# An antibody Fv against a probable nuclease-like protein

The target was a probable nuclease-like protein from Hyphomicrobiales: MRRKALPALFAALAIVHDSAGAADYSGRARVIDGDTISIRNQRIRIAAIDACERDQTGLKDGKLWRCGVAARSYLGKMIDGQHVRCDTIDQDQYRRLVGQCFIGDVDIGLAMVKAGLAEAMLRYLPATHSISEVEYGQAESRAREGGFGMWSAEIESPHEYRRSKPSRIP

The starting antibody Fv was: VH: EVQLVQSGAEVKKPGSSVKVSCKASGGSISDGAISWVRQAPGQGLEWMGVILSSKGYKNYAQKFQGRVTITADESTSTAYMELSSLRSEDTAVYYCADDSYKSGRLESWGQGTLVTVSS VL: NFMLTQPHSVSESPGKTVTISCTRSSGSIGSDPVQWYQQRPGSAPTTVIYENSKRPSGVPDRFSGSIDSSSNSASLTISGLKTEDEADYYCQSLDKQVNSLVFGGGTKLTVL

In silico complex, binder last:
Amino acid sequence: MRRKALPALFAALAIVHDSAGAADYSGRARVIDGDTISIRNQRIRIAAIDACERDQTGLKDGKLWRCGVAARSYLGKMIDGQHVRCDTIDQDQYRRLVGQCFIGDVDIGLAMVKAGLAEAMLRYLPATHSISEVEYGQAESRAREGGFGMWSAEIESPHEYRRSKPSRIP
Amino acid sequence: EVQLVQSGAEVKKPGSSVKVSCKASGGSISDGAISWVRQAPGQGLEWMGVILSSKGYKNYAQKFQGRVTITADESTSTAYMELSSLRSEDTAVYYCADDSYKSGRLESWGQGTLVTVSS
Amino acid sequence: NFMLTQPHSVSESPGKTVTISCTRSSGSIGSDPVQWYQQRPGSAPTTVIYENSKRPSGVPDRFSGSIDSSSNSASLTISGLKTEDEADYYCQSLDKQVNSLVFGGGTKLTVL
């Protein structure tokens, strides 16, 4: 796959910057939606999370709340113009990369879970992934307990929203 | 409720491959995860793998790693399971099932596809 | 990586109660939700219990599920047995270490 053409390998000292056994993909990022970014025209899905869908809404304190817009906006404020490094885990059949993405030491996916704008979702990743289920699970539990983002709203989870929406297709 | 309709029975020779389809109706394949489970005659259920096409995730049981490929075509709301290098012990009914978020519950099952591998 | 062990078969008379066990070989039974499926000959499985003890809509309340941490097992209990309950029953859980679904070996219930 040409999307893995940017190896983490340079001179021996440059290799020290990358996680062992992982290919990374880095550069200035643009936000596509709440769990998808673009680096050098390559779409990267942020691993281990399930963010609100772009058009997903709910109610906060009886008022319309646009969860999908909030998720995209939060991600945008975090990464707009920043150098982002993604440790790739997989590539789908549409040439999108799946990776754990960072700004410096900040795990972008974890930040989305902490804000209550995404659920943790590690179950479907390859067994060889190195993303901490404990850390993501604890972050989600704290977001739920604190009522952050979707956890204080009358709203479906992103997964349930996707399931309920297409039920109107004849 | 999502309904899953699978392709018809197949008879295959050893060493060949089979590709079973699973079409979602009443919903889209991209709305959830699809697991594949097989059952040899008179035997129990055996999980093969899962795809969550909307997020680009897939995972295979270790036993089938290297021989199974699970894919999805969102435009036709169809998932596929391809098993290569078929052997007689791969004779089984192959099911697709709607895989729930987090719990691993299989909610709606396809009707099953009998694949017979014989000389 | 754990296994789920079920008895190969159980039998009981109509109107009576049967319990089918599902023992987890390692890790806690309470760590991952347990599902129970019913499969009649020639048919795809259907869910009778999910998340240890919950019933889907349409499943009679004579079907119940529980877990027991001391024996590290789950149980499916069917009271008021009917001949239509004669089927194969499978327990299932998620192995988070390898992100794989695990099925028990299955139990053939005969209603005599």

The site included a target loop running from Met121 to Ala127, a patch around Asp35, Arg45 and Asp50, and a helix bearing His159, Arg162 and Arg163. All structures and binding effects here came from computation, and none was measured in an experiment.

Binder residues are marked HC or LC, for heavy or light chain, and unmarked residues are the target's. Numbering is sequential along each chain. Each candidate was compared with its parent, the best design up to that point.

## HC CDR2 and its neighbours

Candidate 1 combined HC K55Y, HC K58L and LC K96R, and computed binding went down. HC Lys55 had formed salt bridges with Asp35, Asp50 and Glu53, while HC Lys58 had only grazed the target and LC Lys96 had rested against Glu133. The candidate could not be placed reliably. Removing a positive charge from that acidic patch was a plausible cause, though no mutation was tested alone.

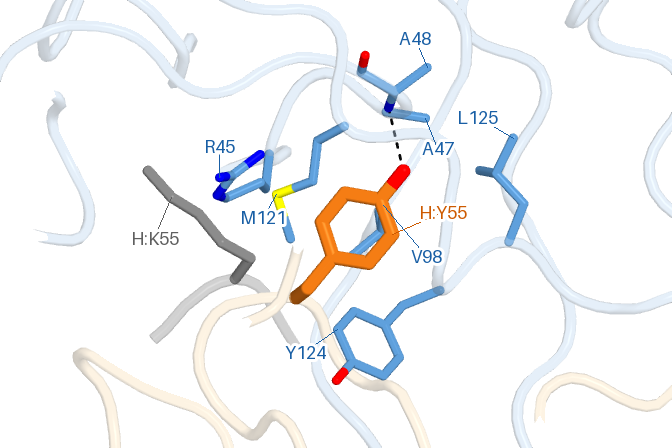
HC K55Y is shown with Arg45, Met121 and Tyr124, the old side chain in gray, the new one in orange and target residues in blue. Only one of the repeated predictions is pictured each time, with dashes for its possible hydrogen bonds; some don't hold up in repeat predictions, and the text doesn't count them.

With HC L52I alone, candidate 2 was less likely to bind, by the model. HC Leu52 had lain against Met121 and Tyr124. Isoleucine is similarly hydrophobic but branches closer to the backbone, so shape may have mattered, although there was no dependable structure to confirm it.

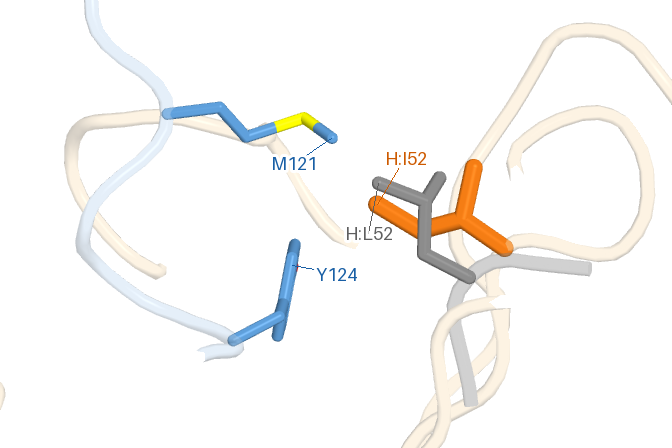
HC L52I is shown beside Met121 and Tyr124.

## The CDR3 loops

Candidate 3 paired HC S100T with HC K102I, and predicted affinity fell sharply. HC Ser100 had made backbone hydrogen bonds to Arg123 and Tyr124, and HC Lys102 a salt bridge with Glu140. No clear binding mode emerged. The lost charge may have hurt, as may the fit of the new branched side chains within the loop.

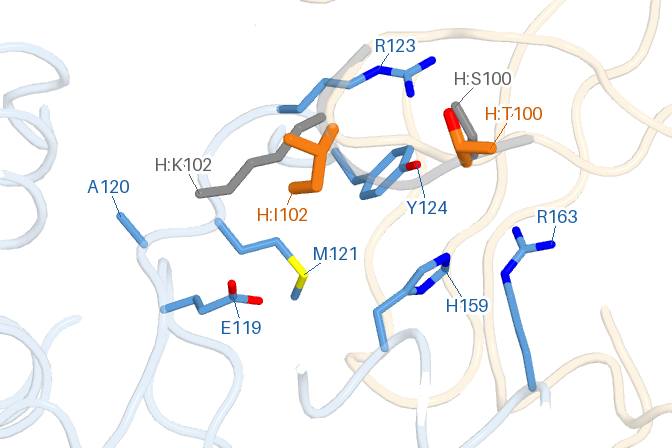
HC K102I and S100T are overlaid on the parent's pose, with Glu119, Met121, Arg123 and Tyr124.

HC K102H and LC L101Y gave candidate 4 a predicted loss. Histidine, being mostly neutral, would be a poor substitute for lysine opposite Glu140, and tyrosine added bulk where LC Leu101 had just brushed Arg123. With the new contacts uncertain, either could have been responsible.

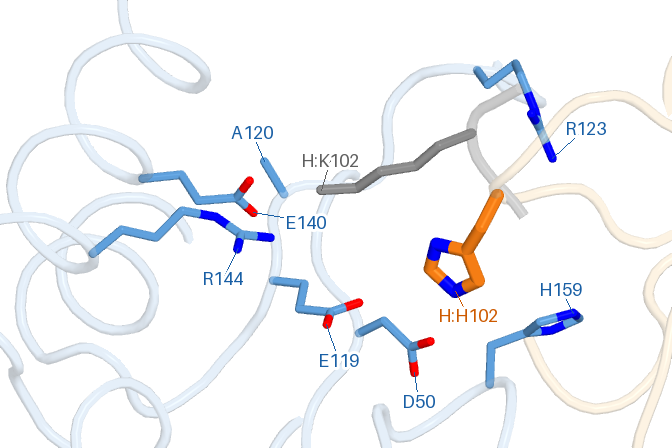
HC K102H is shown with Glu119, Glu140 and Arg144.

## HC loops around the target's arginines

Candidate 5 carried HC S30E and HC D31W, which together were predicted to diminish binding. HC Ser30 had scarcely reached Arg162, whereas HC Asp31 had sat against both Arg162 and Arg163. The complex was poorly defined, but a bulky indole may have suited this basic helix less than a small acid did.

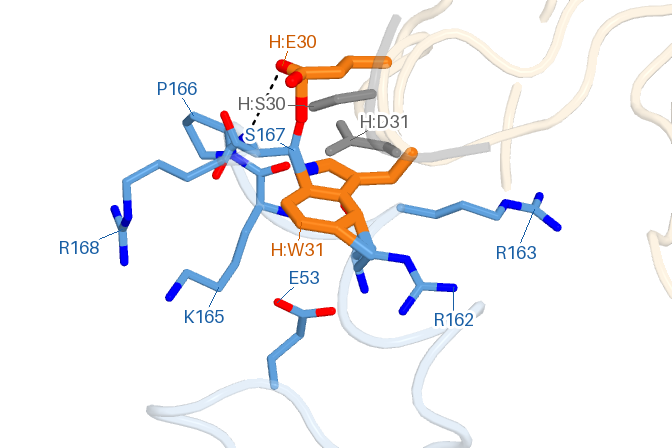
HC D31W and S30E appear with Arg162, Arg163 and Pro166.

In candidate 6, HC G26K came with HC D99Y, and predicted affinity fell. HC Gly26 had been at the fringe, near Pro166, while HC Asp99 had formed a salt bridge with Arg123. Tyrosine could not supply that charge, which offered a likely explanation in the absence of a trustworthy pose.

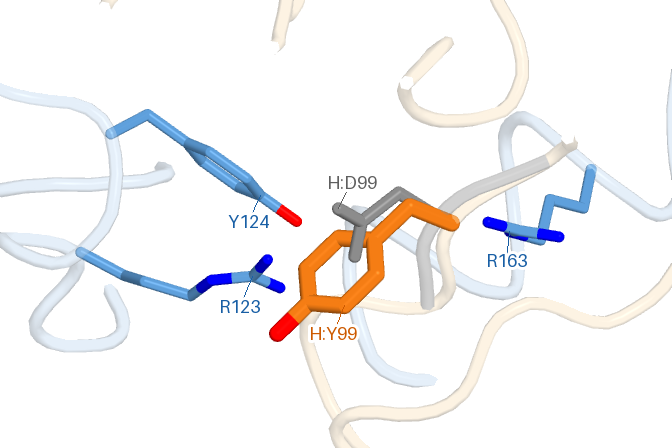
HC D99Y is superimposed on the parent's pose near Arg123, Tyr124 and Arg163.

Candidate 7 made HC S53T and HC D98G, and computed binding dropped. HC Ser53 had made only glancing contact with Arg96, but HC Asp98 had paired with Arg163. Glycine removed that carboxylate and may also have loosened the loop, though the resulting arrangement remained unclear.

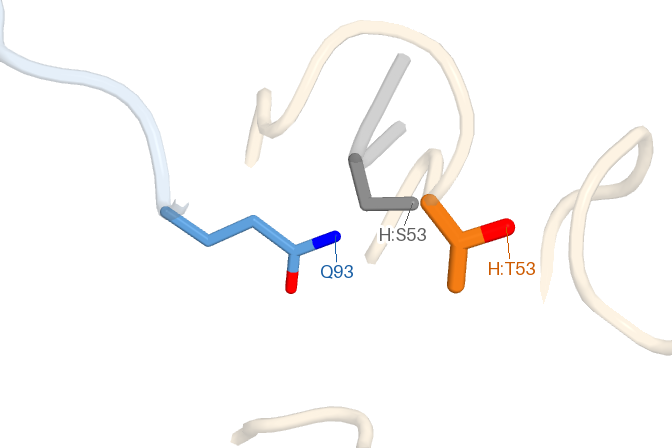
HC S53T is shown with Gln93.

## The HC CDR2 edge and HC CDR3

The single mutation HC K58E left candidate 8 less likely to bind, by the model. HC Lys58 had lightly touched Asp90, Gln91, Tyr124 and Pro126. Repulsion between glutamate and Asp90 was a reasonable inference, but the candidate gave no reliable geometry to check.

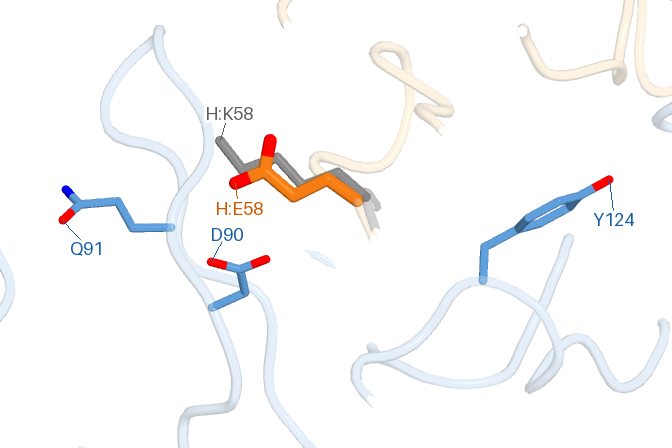
HC K58E is laid onto the parent's pose beside Asp90, Gln91 and Tyr124.

Candidate 9 brought together HC S54G, HC D99I and HC S100D, for a large predicted loss. In the parent, HC Ser54 had made a backbone hydrogen bond to Arg45, while HC Asp99 and HC Ser100 had between them held Arg123 and Tyr124. No convincing complex formed. Moving the acid along by a residue apparently failed to make up for the lost salt bridge, and the glycine may have contributed too.

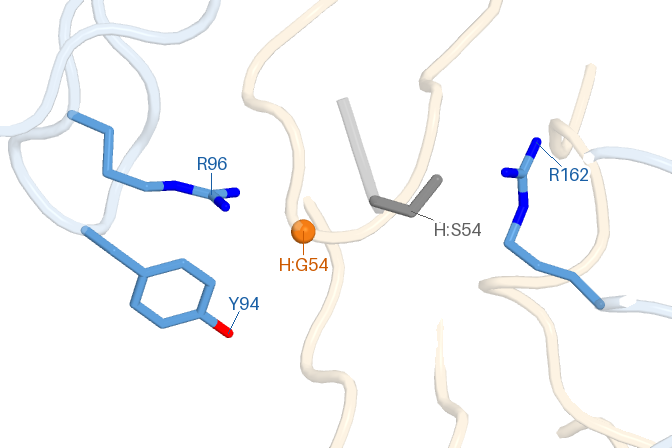
HC S54G is placed on the parent's pose with Tyr94, Arg96 and Arg162.

Candidate 10 carried HC G56R, HC D99E and HC S100V, and computed binding went down. HC Gly56 had lain close to Arg45, Asp90, Asp92, Arg96 and Val98, where a long arginine might have been crowded. The other mutations altered residues that engaged Arg123, and without a settled pose the effects could not be separated. The starting design remained the parent.

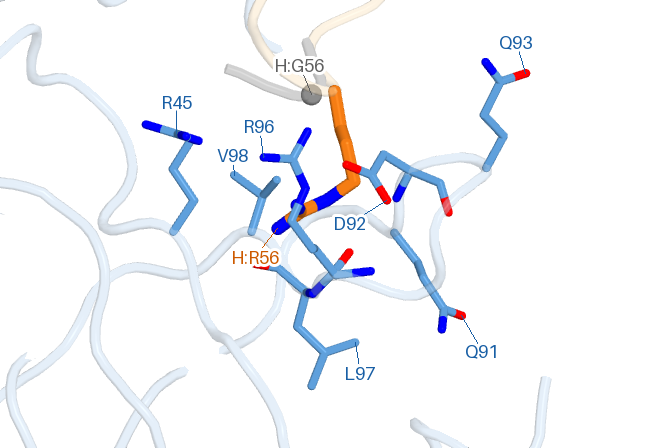
HC G56R is overlaid on the parent's pose among Arg45, Asp92, Arg96 and Val98.

## Around Arg123 and Tyr124

Candidate 11 combined HC A33P, HC L52M and LC Q97S, and predicted affinity rose. HC Pro33 lay against Tyr124, as the alanine had. HC Met52 kept the leucine's contact with Met121 but not with Tyr124, and LC Ser97 made no steady contact where glutamine had skimmed Ala127. Elsewhere, HC Tyr101 gained a backbone hydrogen bond to Arg123.

Proline may have steadied its loop, and unbranched methionine may have fitted where isoleucine had not, but the contacts singled out neither. All three mutations were carried forward.

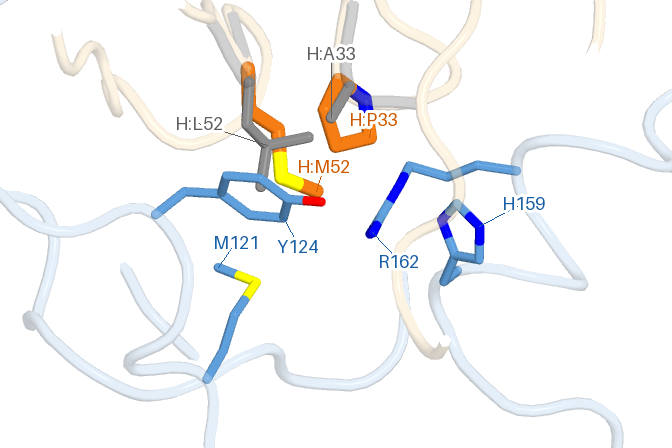
HC L52M and A33P are shown with Met121, Tyr124, His159 and Arg162.

Candidate 12 made only HC D99E, and computed binding went up greatly. In this parent, HC Asp99 had touched and hydrogen-bonded to Tyr124 but no longer paired with Arg123. Glutamate kept those contacts and added the salt bridge, presumably because its extra methylene let it reach both residues.

HC Asn59 and HC Lys102 also gained hydrogen bonds to the backbones of Ala127 and Ala120, respectively, while HC Asp98 lost its bridge to Arg163 and HC Tyr101 its bond to Arg123. This became the parent. The same mutation had been part of candidate 10, a reminder that a group's result need not apply to each member.

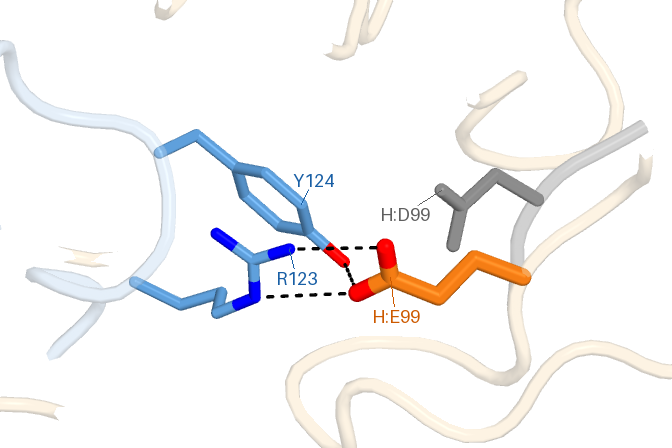
HC D99E is shown beside Arg123 and Tyr124.

HC K102V and LC N99L made candidate 13 far less likely to bind, by the model. HC Lys102 had by then paired with Glu119 and contacted Ala120, Met121 and Tyr124. LC Asn99 had hydrogen-bonded to the backbone of Leu122, Arg123 and Leu125. The candidate's placement was uncertain, but neither hydrophobic side chain could make such polar contacts, which probably explained the result. Both mutations were discarded.

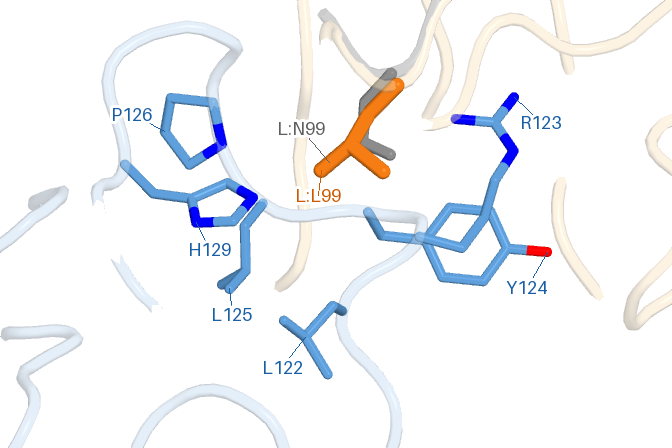
LC N99L is superimposed on the parent's pose with Leu122, Arg123 and Leu125.

## The target helix and the Met121 loop

Candidate 14 paired HC G32D with HC S100V, for a predicted gain. HC Gly32 had hardly touched His159, whereas the aspartate formed a salt bridge with Arg163. HC Val100, like the serine in its parent, only grazed Tyr124. Salt bridges also appeared from HC Asp31 to Arg162 and from HC Lys58 to Asp90, while some packing against Met121 and Glu133 was lost.

A better charge match with the helix seemed the likeliest reason, although the mutations were not tested separately. Both were kept in the new parent.

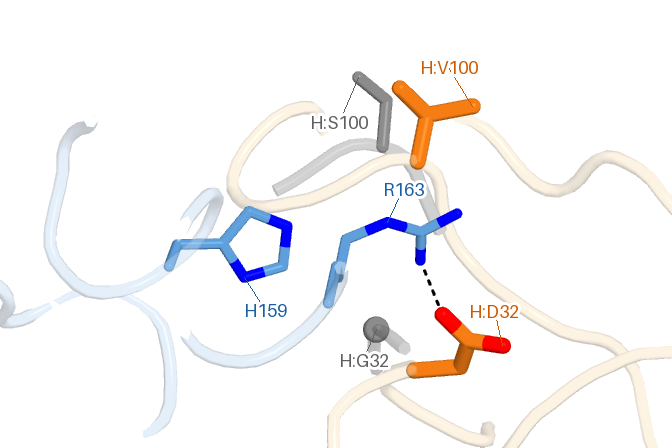
HC G32D and S100V appear with His159 and Arg163.

Candidate 15 introduced HC N59M and LC N99E, and predicted affinity fell steeply. HC Met59 lay along Tyr124 to Ala127 but lacked the asparagine's hydrogen bond to the Ala127 backbone. LC Glu99 gained a salt bridge with Arg123, yet gave up the side-chain bonds to the backbone of Leu122, Arg123 and Leu125 and approached the like-charged Glu133. Broader packing and a new ion pair apparently could not repay those costs, and the parent stood.

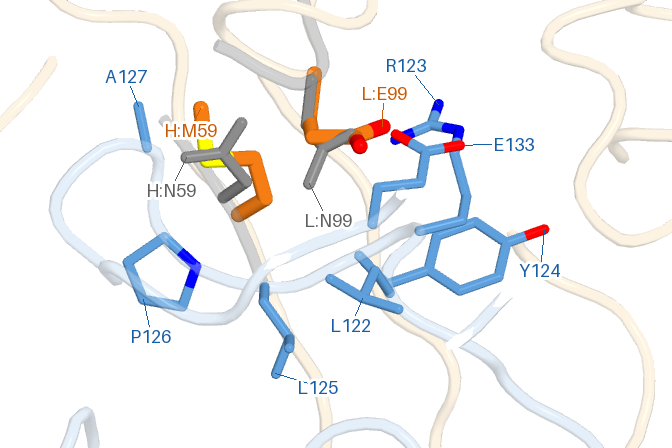
LC N99E and HC N59M are shown with Leu122 through Ala127 and Glu133.

## What the target wanted from a binder

Candidate 14 was the best overall, with predicted binding far above that of the start. It carried HC G32D, A33P, L52M, D99E and S100V, together with LC Q97S.

Its sequence was: VH: EVQLVQSGAEVKKPGSSVKVSCKASGGSISDDPISWVRQAPGQGLEWMGVIMSSKGYKNYAQKFQGRVTITADESTSTAYMELSSLRSEDTAVYYCADEVYKSGRLESWGQGTLVTVSS VL: NFMLTQPHSVSESPGKTVTISCTRSSGSIGSDPVQWYQQRPGSAPTTVIYENSKRPSGVPDRFSGSIDSSSNSASLTISGLKTEDEADYYCQSLDKSVNSLVFGGGTKLTVL

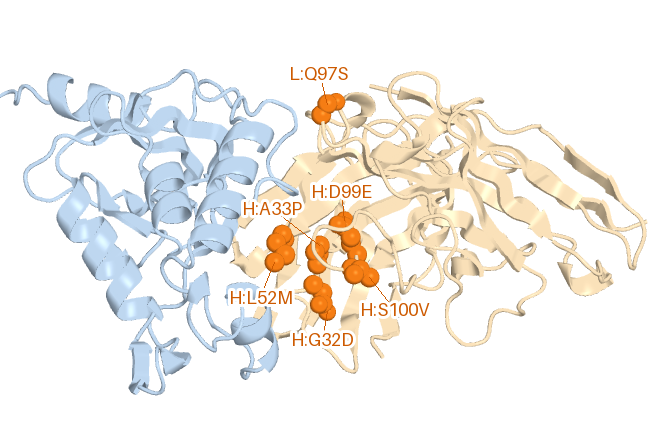
The whole final complex is shown with the target in pale blue, the binder in pale orange and side chains that differ from the start as orange spheres.

The predictions favored a close hold on Arg123 and Tyr124, most clearly through glutamate at HC 99. Around it, HC Pro33, Val50, Met52, Tyr57 and Tyr101 gave Tyr124 a nonpolar and aromatic surface. Asparagines at LC 99 and HC 59 bonded to the same target loop's backbone.

They also favored matched charges: acids at HC 31 and 32 facing Arg162 and Arg163, lysine at HC 55 facing Asp35 and Asp50, and lysine at HC 58 facing Asp90. Every candidate that replaced HC Lys102 showed a predicted loss, though each carried another mutation.

The most direct things to avoid were isoleucine at HC 52 and glutamate at HC 58. On the weaker evidence of grouped mutations, the predictions also disfavored bulky residues at HC 31 and 56, uncharged ones at HC 55 and 99, and replacing the backbone-binding asparagines, even for extra packing or a salt bridge.